# Editing a nanobody against a peptidyl-prolyl cis-trans isomerase

## The starting design

The starting design is a nanobody (VHH) of 124 residues, set against a eukaryotic peptidyl-prolyl cis-trans isomerase, or possibly one domain of it.

Target: MFGPTATASHVLVKDRARAEALKAEIEADVAGGAPLRAKFARVAEQHSTCPSAKKGGELGAFKPGQMVKEFDAVVFSGEIGAVLGPVDTQFGSHLILVTDREEAKK

Starting nanobody: EVQLVESGGGLVRAGGSLRLSCAASLRLFIDNDKVVGWFRQDPGKEREFVAAIILKVGAASYPDSVKGRFTISKDNARNAVYLQMNNLKPEDTAVYYCAVDEAFRVSPKFYDYWGQGTQVTVSS

Predicted structure:
């Protein structure tokens, strides 16, 4: 049996207040017609402190347990195609975009 | 191409301290957009996440089992990353590895480059 997998991107910033501001910016632009994935990627490129910033925040596919606990919890329960977070970890505050999730096969 | 060398392991009594070093090629520290992780492994088990640092900003993460006892840091002048291990316990006995990743992940399968390891033994 295969466990679940998810594909996600993130924006990592130093504190929650900055993450909240960036989330509001993305949501406002999307409400105005901007494509969510493109806007999220641009914000990641411009603001994220994670090395994934140079790839628009893309983290690729992963299984539960492959990221820090707080991050995993949101990725495997959150709404696909929504800006999730902010999620606080020891690295800072994350905005998360889940682009795909495959359920465990029974 | 990229080479990582761990050092500083050894035998220490419970309650003691050790500082591990991870030395890397000039490309790693010039780039400075990497994550360096420390992992440890008992024979026959999977490598266990111990610490990671985002080199560019110095943000670090630890599992609960070592939080408050272990500290990861970088030294740009010596092109090295350190793991300071305080209040060591027999359960900390393992081979310790440093590794490099291009994201903040804690799973060993995402780390591209690894050192050969250094043994840490904590006697009661």
């Amino acid at each position: 049996m295969f466990g679940p997998t998810a594909t996600a991107s993130h924006v990592l910033v130093k504190d929650r207040a900055r993450a909240e501001a960036l989330k509001a910016e993305i949501e406002a632009d999307v409400a105005g017609g901007a494509p969510l994935r493109a806007k999220f990627a641009r914000v990641a490129e411009q603001h994220s402190t994670c090395p994934s910033a140079k790839k628009g925040g893309e983290l690729g596919a992963f299984k539960p347990g492959q990221m820090v606990k707080e991050f995993d919890a949101v990725v495997f329960s959150g709404e696909i195609g929504a800006v999730l977070g902010p999620v606080d970890t020891q690295f800072g505050s994350h905005l998360i975009l889940v682009t795909d999730r495959e359920e465990a096969k029974k | 191409e990229v080479q990582l060398v761990e050092s500083g392991g050894g035998l220490v009594r419970a309650g003691g301290s050790l500082r591990l070093s991870c030395a890397a090629s000039l490309r790693l520290f010039i780039d400075n957009d990497k994550v360096v992780g420390w992992f440890r492994q008992d024979p026959g088990k999977e490598r266990e996440f111990v610490a990671a640092i985002i080199l560019k900003v110095g943000a670090a993460s630890y599992p609960d089992s070592v939080k408050g006892r272990f500290t990861i840091s970088k030294d740009n002048a010596r092109n090295a990353v350190y793991l300071q291990m305080n209040n060591l316990k027999p359960e900390d006995t393992a081979v310790y590895y440093c590794a490099v990743d291009e994201a903040f992940r804690v799973s060993p399968k995402f780390y591209d480059y690894w050192g050969q390891g250094t043994q840490v033994t904590v006697s009661s």

Numbering runs sequentially along each chain and follows no antibody scheme. Every structure and outcome here is computed, with predicted complexes judged at their interface and nothing measured.

The binder's CDR3 sets Phe104 among the target's hydrophobic and histidine side chains, then runs along the target's Gln66 to Val68 loop. CDR2 gathers around target Phe91, and CDR1 meets a helix carrying target Pro51 and Lys54. Each step edits the baseline, the best design so far.

## Step 1: Arg105 to Met

The binder's Arg105, in CDR3, rests against target Met67. On the matter of this edit, predicted binding improves. Met105 keeps the contact, and an uncharged, flexible chain probably suits that nonpolar neighbor better. The edit enters the baseline.

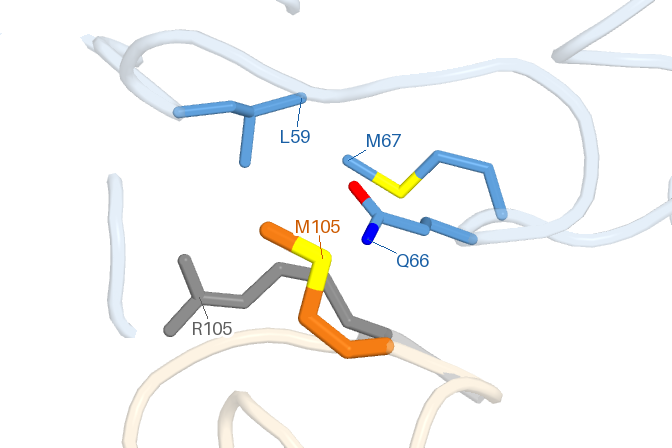
Arg105 to Met beside target Leu59, Gln66 and Met67, with the old side chain gray, the new one orange and target residues blue. Only one of the repeated predictions is pictured each time, with dashes for its possible hydrogen bonds; the text goes by what most predictions agree on, which may be fewer bonds.

## Step 2: Ala60 to Thr

The binder's Ala60, in CDR2, only grazes target Gln90 and Phe91. With threonine here, the binder is predicted to bind worse. The contacts stay just as faint and do not explain the loss. Ala60 stays.

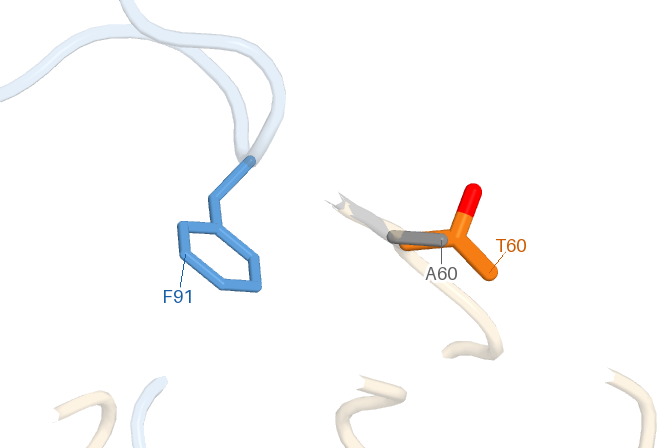
Ala60 to Thr near target Phe91.

## Step 3: Ser61 to Val and Lys109 to Gln

The binder's Ser61, in CDR2, lies against target Gln90 and Phe91, while Lys109 in CDR3 brushes target Gln66. The predicted effect is strongly unfavorable for binding. The complex cannot be modelled reliably, and neither edit can be singled out. Both are dropped.

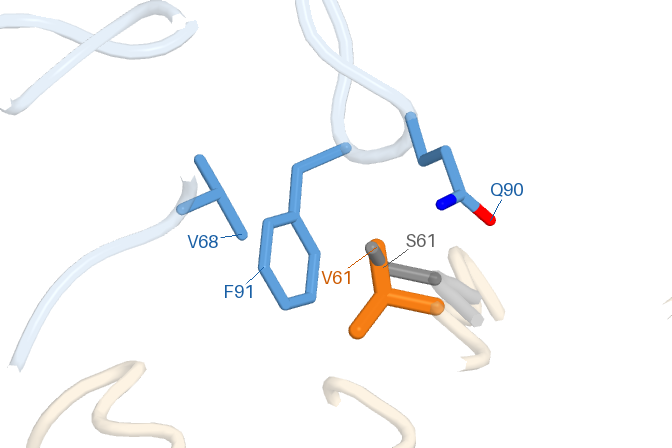
Ser61 to Val with target Val68, Gln90 and Phe91.

## Step 4: Lys34 to Tyr

The binder's Lys34, in CDR1, sits near the like charge of target Lys54. Predicted binding is essentially unaffected. Tyr34 removes that pairing but only skims target Pro51, suggesting the repulsion costs little. The baseline keeps Lys34.

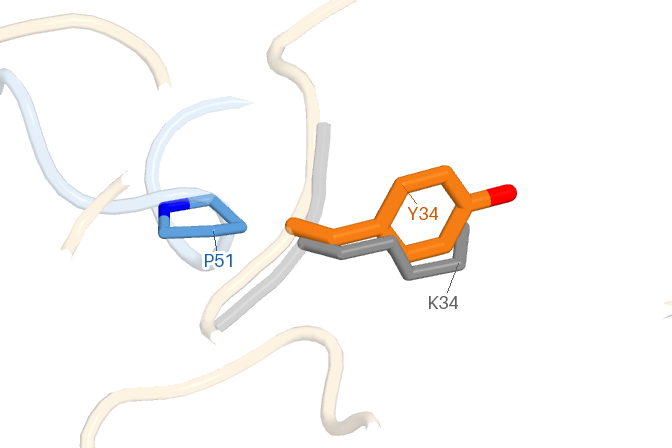
Lys34 to Tyr near target Pro51.

## Step 5: Lys34 to Gln and Ala103 to Val

The binder's Lys34 is still near target Lys54, and Ala103 in CDR3 lightly touches target Cys50 and Leu59. As for this pair, the binder ends up binding far worse in the prediction. No dependable pose emerges. Valine may crowd the loop, but its effect is not isolated. Neither edit is kept.

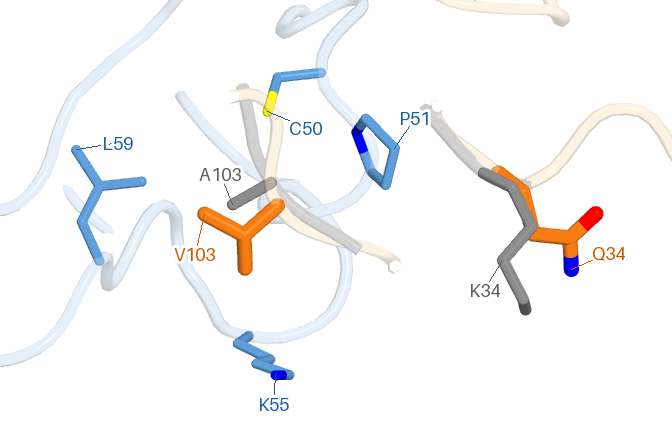
Ala103 to Val and Lys34 to Gln with target Cys50, Pro51, Lys55 and Leu59.

## Step 6: Asp33 to Asn

The binder's Asp33, in CDR1, forms a salt bridge with target Lys54. The computed effect is favorable for binding. Asn33 gives up the bridge and settles against target Pro51, while binder Lys34 no longer sits close to target Lys54. An exposed salt bridge may be worth less than this fit against the proline ring. Asn33 joins the baseline.

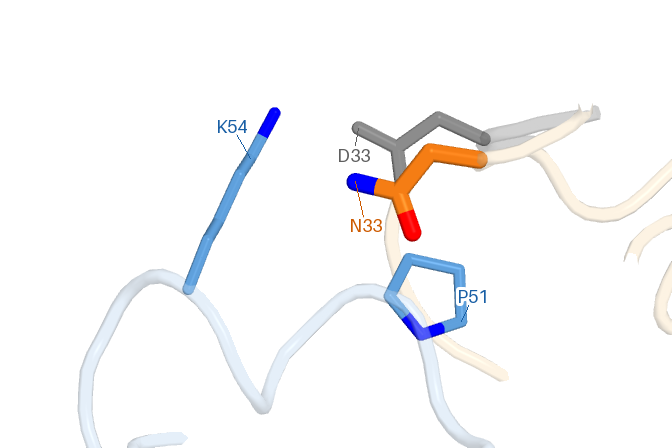
Asp33 to Asn beside target Pro51 and Lys54.

## Step 7: Lys34 to Gln

The binder's Lys34 now makes only glancing contact with target Pro51. With glutamine here, predicted binding suffers. Gln34 touches the proline just as lightly, so the contacts offer no reason. Lys34 remains.

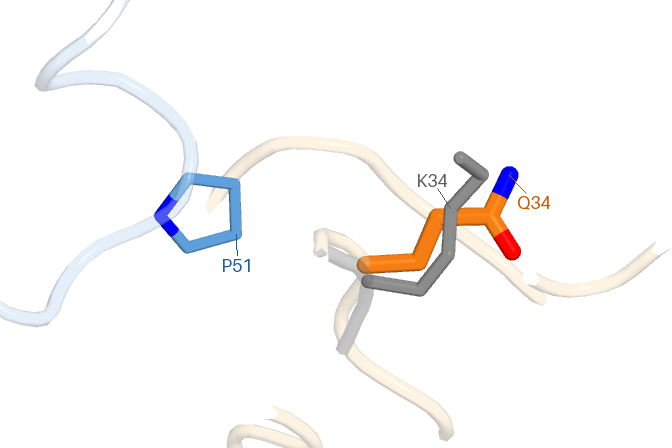
Lys34 to Gln near target Pro51.

## Step 8: Ser61 to Leu and Val106 to Lys

The binder's Ser61 now hydrogen bonds to target Gln90 and still lies against Phe91. Its Val106, in CDR3, pairs backbones with target Gln66 and contacts both that residue and Met67. The binder is expected to bind far worse, and its placement becomes uncertain. Leucine lacks the hydroxyl and lysine brings charge to a nonpolar contact, so either could be responsible. Both are discarded.

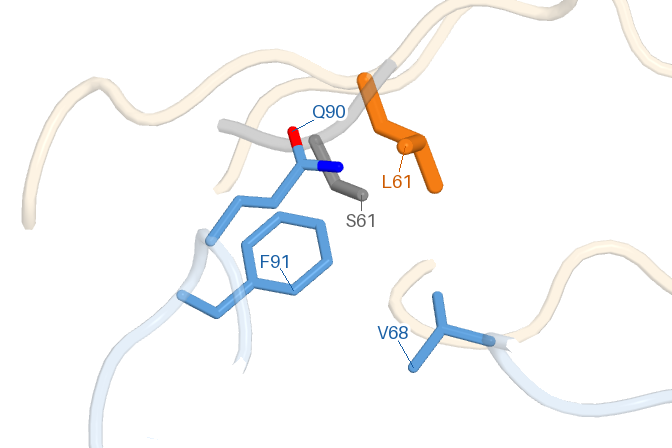
Ser61 to Leu with target Val68, Gln90 and Phe91.

## Step 9: Asn33 to Ala

The binder's Asn33 rests on target Pro51. The modelled effect on binding is strongly unfavorable. Ala33 scarcely reaches the proline and cannot form aspartate's salt bridge either, so it is probably too short to be useful. Asn33 stays.

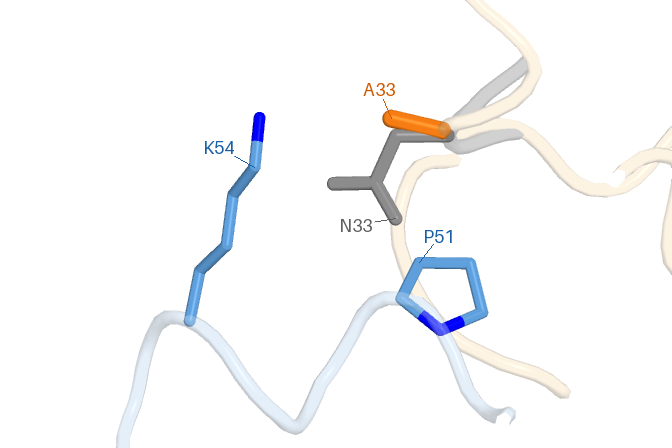
Asn33 to Ala beside target Pro51 and Lys54.

## Step 10: Ser107 to Tyr

The binder's Ser107, in CDR3, lies against target Gln66. On the matter of tyrosine here, predicted binding suffers badly. No reliable pose is found, perhaps because the ring needs more room than the position offers. The baseline is unchanged.

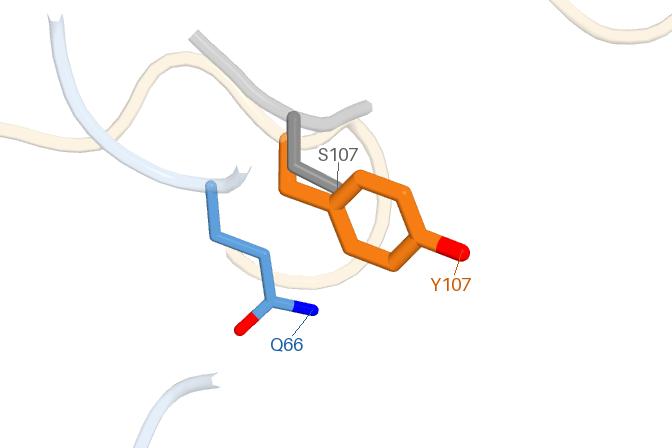
Ser107 to Tyr beside target Gln66.

## Step 11: Ser107 to Asn

The binder's Ser107 again starts against target Gln66. As for asparagine, the binder ends up with far weaker predicted binding. Asn107 keeps the contact and even shows a backbone hydrogen bond to that glutamine, leaving the loss unexplained by contacts. Ser107 is retained.

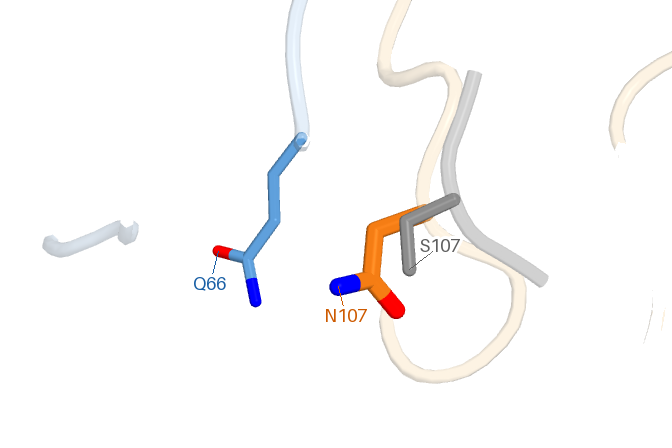
Ser107 to Asn beside target Gln66.

## Step 12: Ala60 to Ser and Val106 to Ile

The binder's Ala60 grazes target Gln90 and Phe91, while Val106 bonds to the backbone of target Gln66 and contacts it and Met67. The predicted effect is favorable for binding. Ser60 remains peripheral, and Ile106 keeps valine's contacts while also reaching target Val68. That added nonpolar contact is a plausible cause, though the edits are not tested apart. Both enter the baseline.

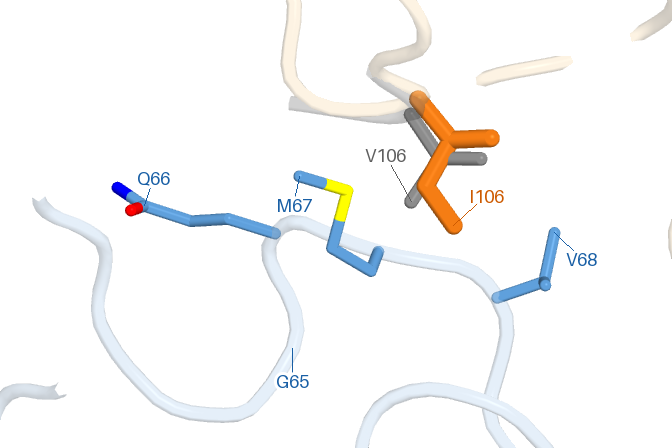
Val106 to Ile along target Gly65, Gln66, Met67 and Val68.

## Step 13: Ile106 to Phe

The binder's Ile106 spans target Gln66, Met67 and Val68, with a backbone bond to Gln66. With phenylalanine here, computed binding suffers heavily. The pose becomes uncertain, possibly because the rigid ring cannot fit while the backbones stay paired. Ile106 stays.

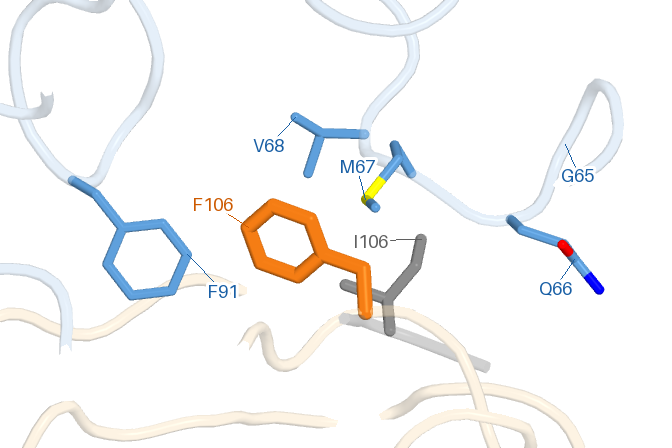
Ile106 to Phe with target Gly65, Gln66, Met67, Val68 and Phe91.

## Step 14: Ile106 to Thr

The binder's Ile106 holds the same stretch, target Gln66 to Val68. As for threonine, the binder is predicted to bind worse. Thr106 keeps the backbone bond but loses the packing, suggesting that the position needs nonpolar bulk as well. The edit is dropped.

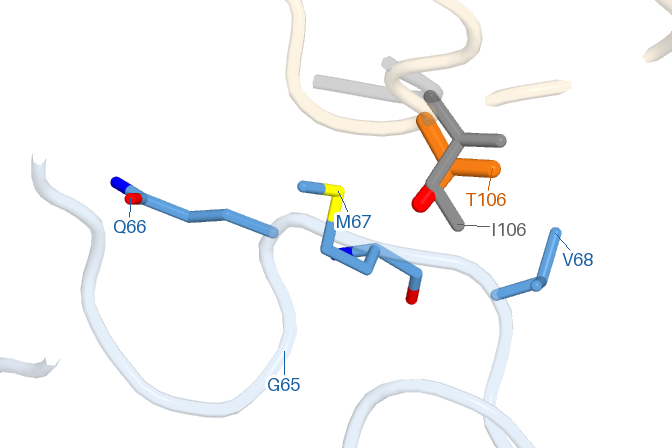
Ile106 to Thr along target Gly65, Gln66, Met67 and Val68.

## Step 15: Ser61 to Thr

The binder's Ser61 hydrogen bonds to target Gln90 and sits against it and Phe91. The expected effect is strongly unfavorable for binding. Thr61 preserves these contacts, but binder Ala52 loses its hold on target Phe91. The extra methyl may disturb a tight fit, consistent with the losses in the pairs containing valine or leucine here. Ser61 remains.

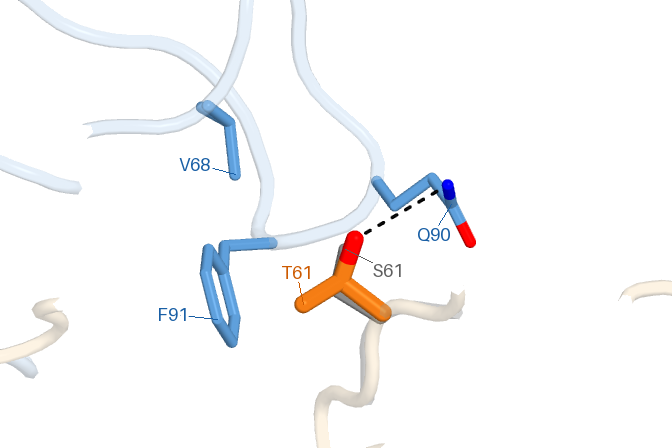
Ser61 to Thr with target Val68, Gln90 and Phe91.

## Step 16: Phe104 to Ile

The binder's Phe104, in CDR3, nestles among target His10, Cys50, Leu59, Met67, Phe71, Phe91 and His94. On the matter of this edit, predicted binding improves. Ile104 retains only His10, Cys50, Met67 and Phe91, so added contact is not the explanation. A smaller side chain may let the loop seat more comfortably. Ile104 joins the baseline.

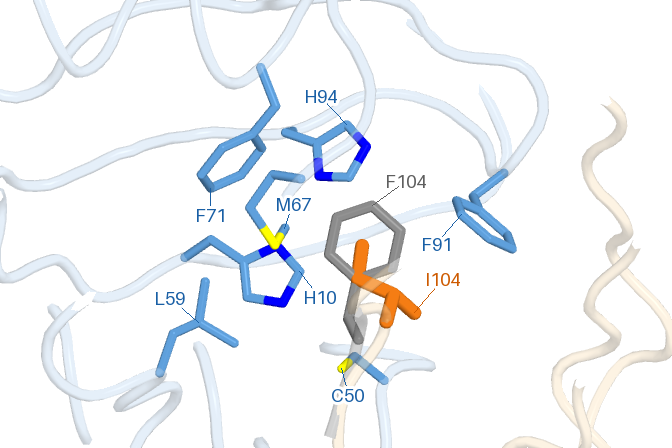
Phe104 to Ile among target His10, Cys50, Leu59, Met67, Phe71, Phe91 and His94.

## Step 17: Ser60 to Leu and Ser107 to Lys

The binder's Ser60 skims target Gln90 and Phe91, and Ser107 lies against target Gln66. With this pair, the binder ends up binding far worse in the prediction, with no trustworthy pose. Both edits enlarge a small residue, and their effects cannot be separated. Neither is kept.

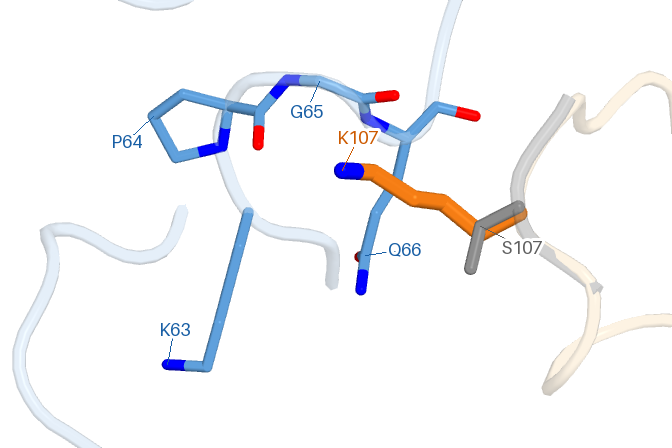
Ser107 to Lys, laid onto the earlier design's pose, with target Lys63, Pro64, Gly65 and Gln66.

## The final design

The best design overall comes from step 16 and carries Asn33, Ser60, Ile104, Met105 and Ile106. Its predicted binding is far better than the start's, and its interface is modelled with confidence.

Final nanobody: EVQLVESGGGLVRAGGSLRLSCAASLRLFIDNNKVVGWFRQDPGKEREFVAAIILKVGASSYPDSVKGRFTISKDNARNAVYLQMNNLKPEDTAVYYCAVDEAIMISPKFYDYWGQGTQVTVSS

In this model the binder's Glu102 forms a salt bridge with target Lys54 and a backbone hydrogen bond with target Ser52. Binder Met105 also reaches target Leu59, and binder Lys34 is again near target Lys54.

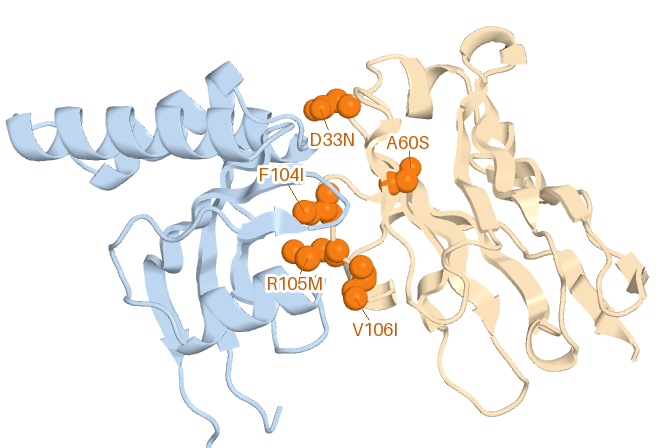
The whole final complex, with the target pale blue, the binder pale orange and the side chains that differ from the start as orange spheres.

## What this target wants

The predictions favor medium-sized nonpolar side chains at the center of the binder's CDR3: isoleucine at 104 against target His10, Cys50, Met67 and Phe91, and methionine at 105 beside target Leu59 and Met67. At binder position 106 they favor isoleucine along target Gln66 to Val68, with the backbone bonded to Gln66. Phenylalanine there appears too bulky, and threonine too small or polar.

Around that center, the predictions favor serine at binder position 61, against target Gln90 and Phe91, and at 107, against target Gln66. Every larger replacement tried at either position, alone or paired, brings a large predicted loss. Binder position 60 also seems best kept small.

At the helix, the predictions favor asparagine at binder position 33, resting on target Pro51, over aspartate or alanine. Removing the charge at binder Lys34 brings no predicted gain. Above all, the models argue against adding bulk at the binder's small interface residues, and against assuming that more contacts mean a better fit.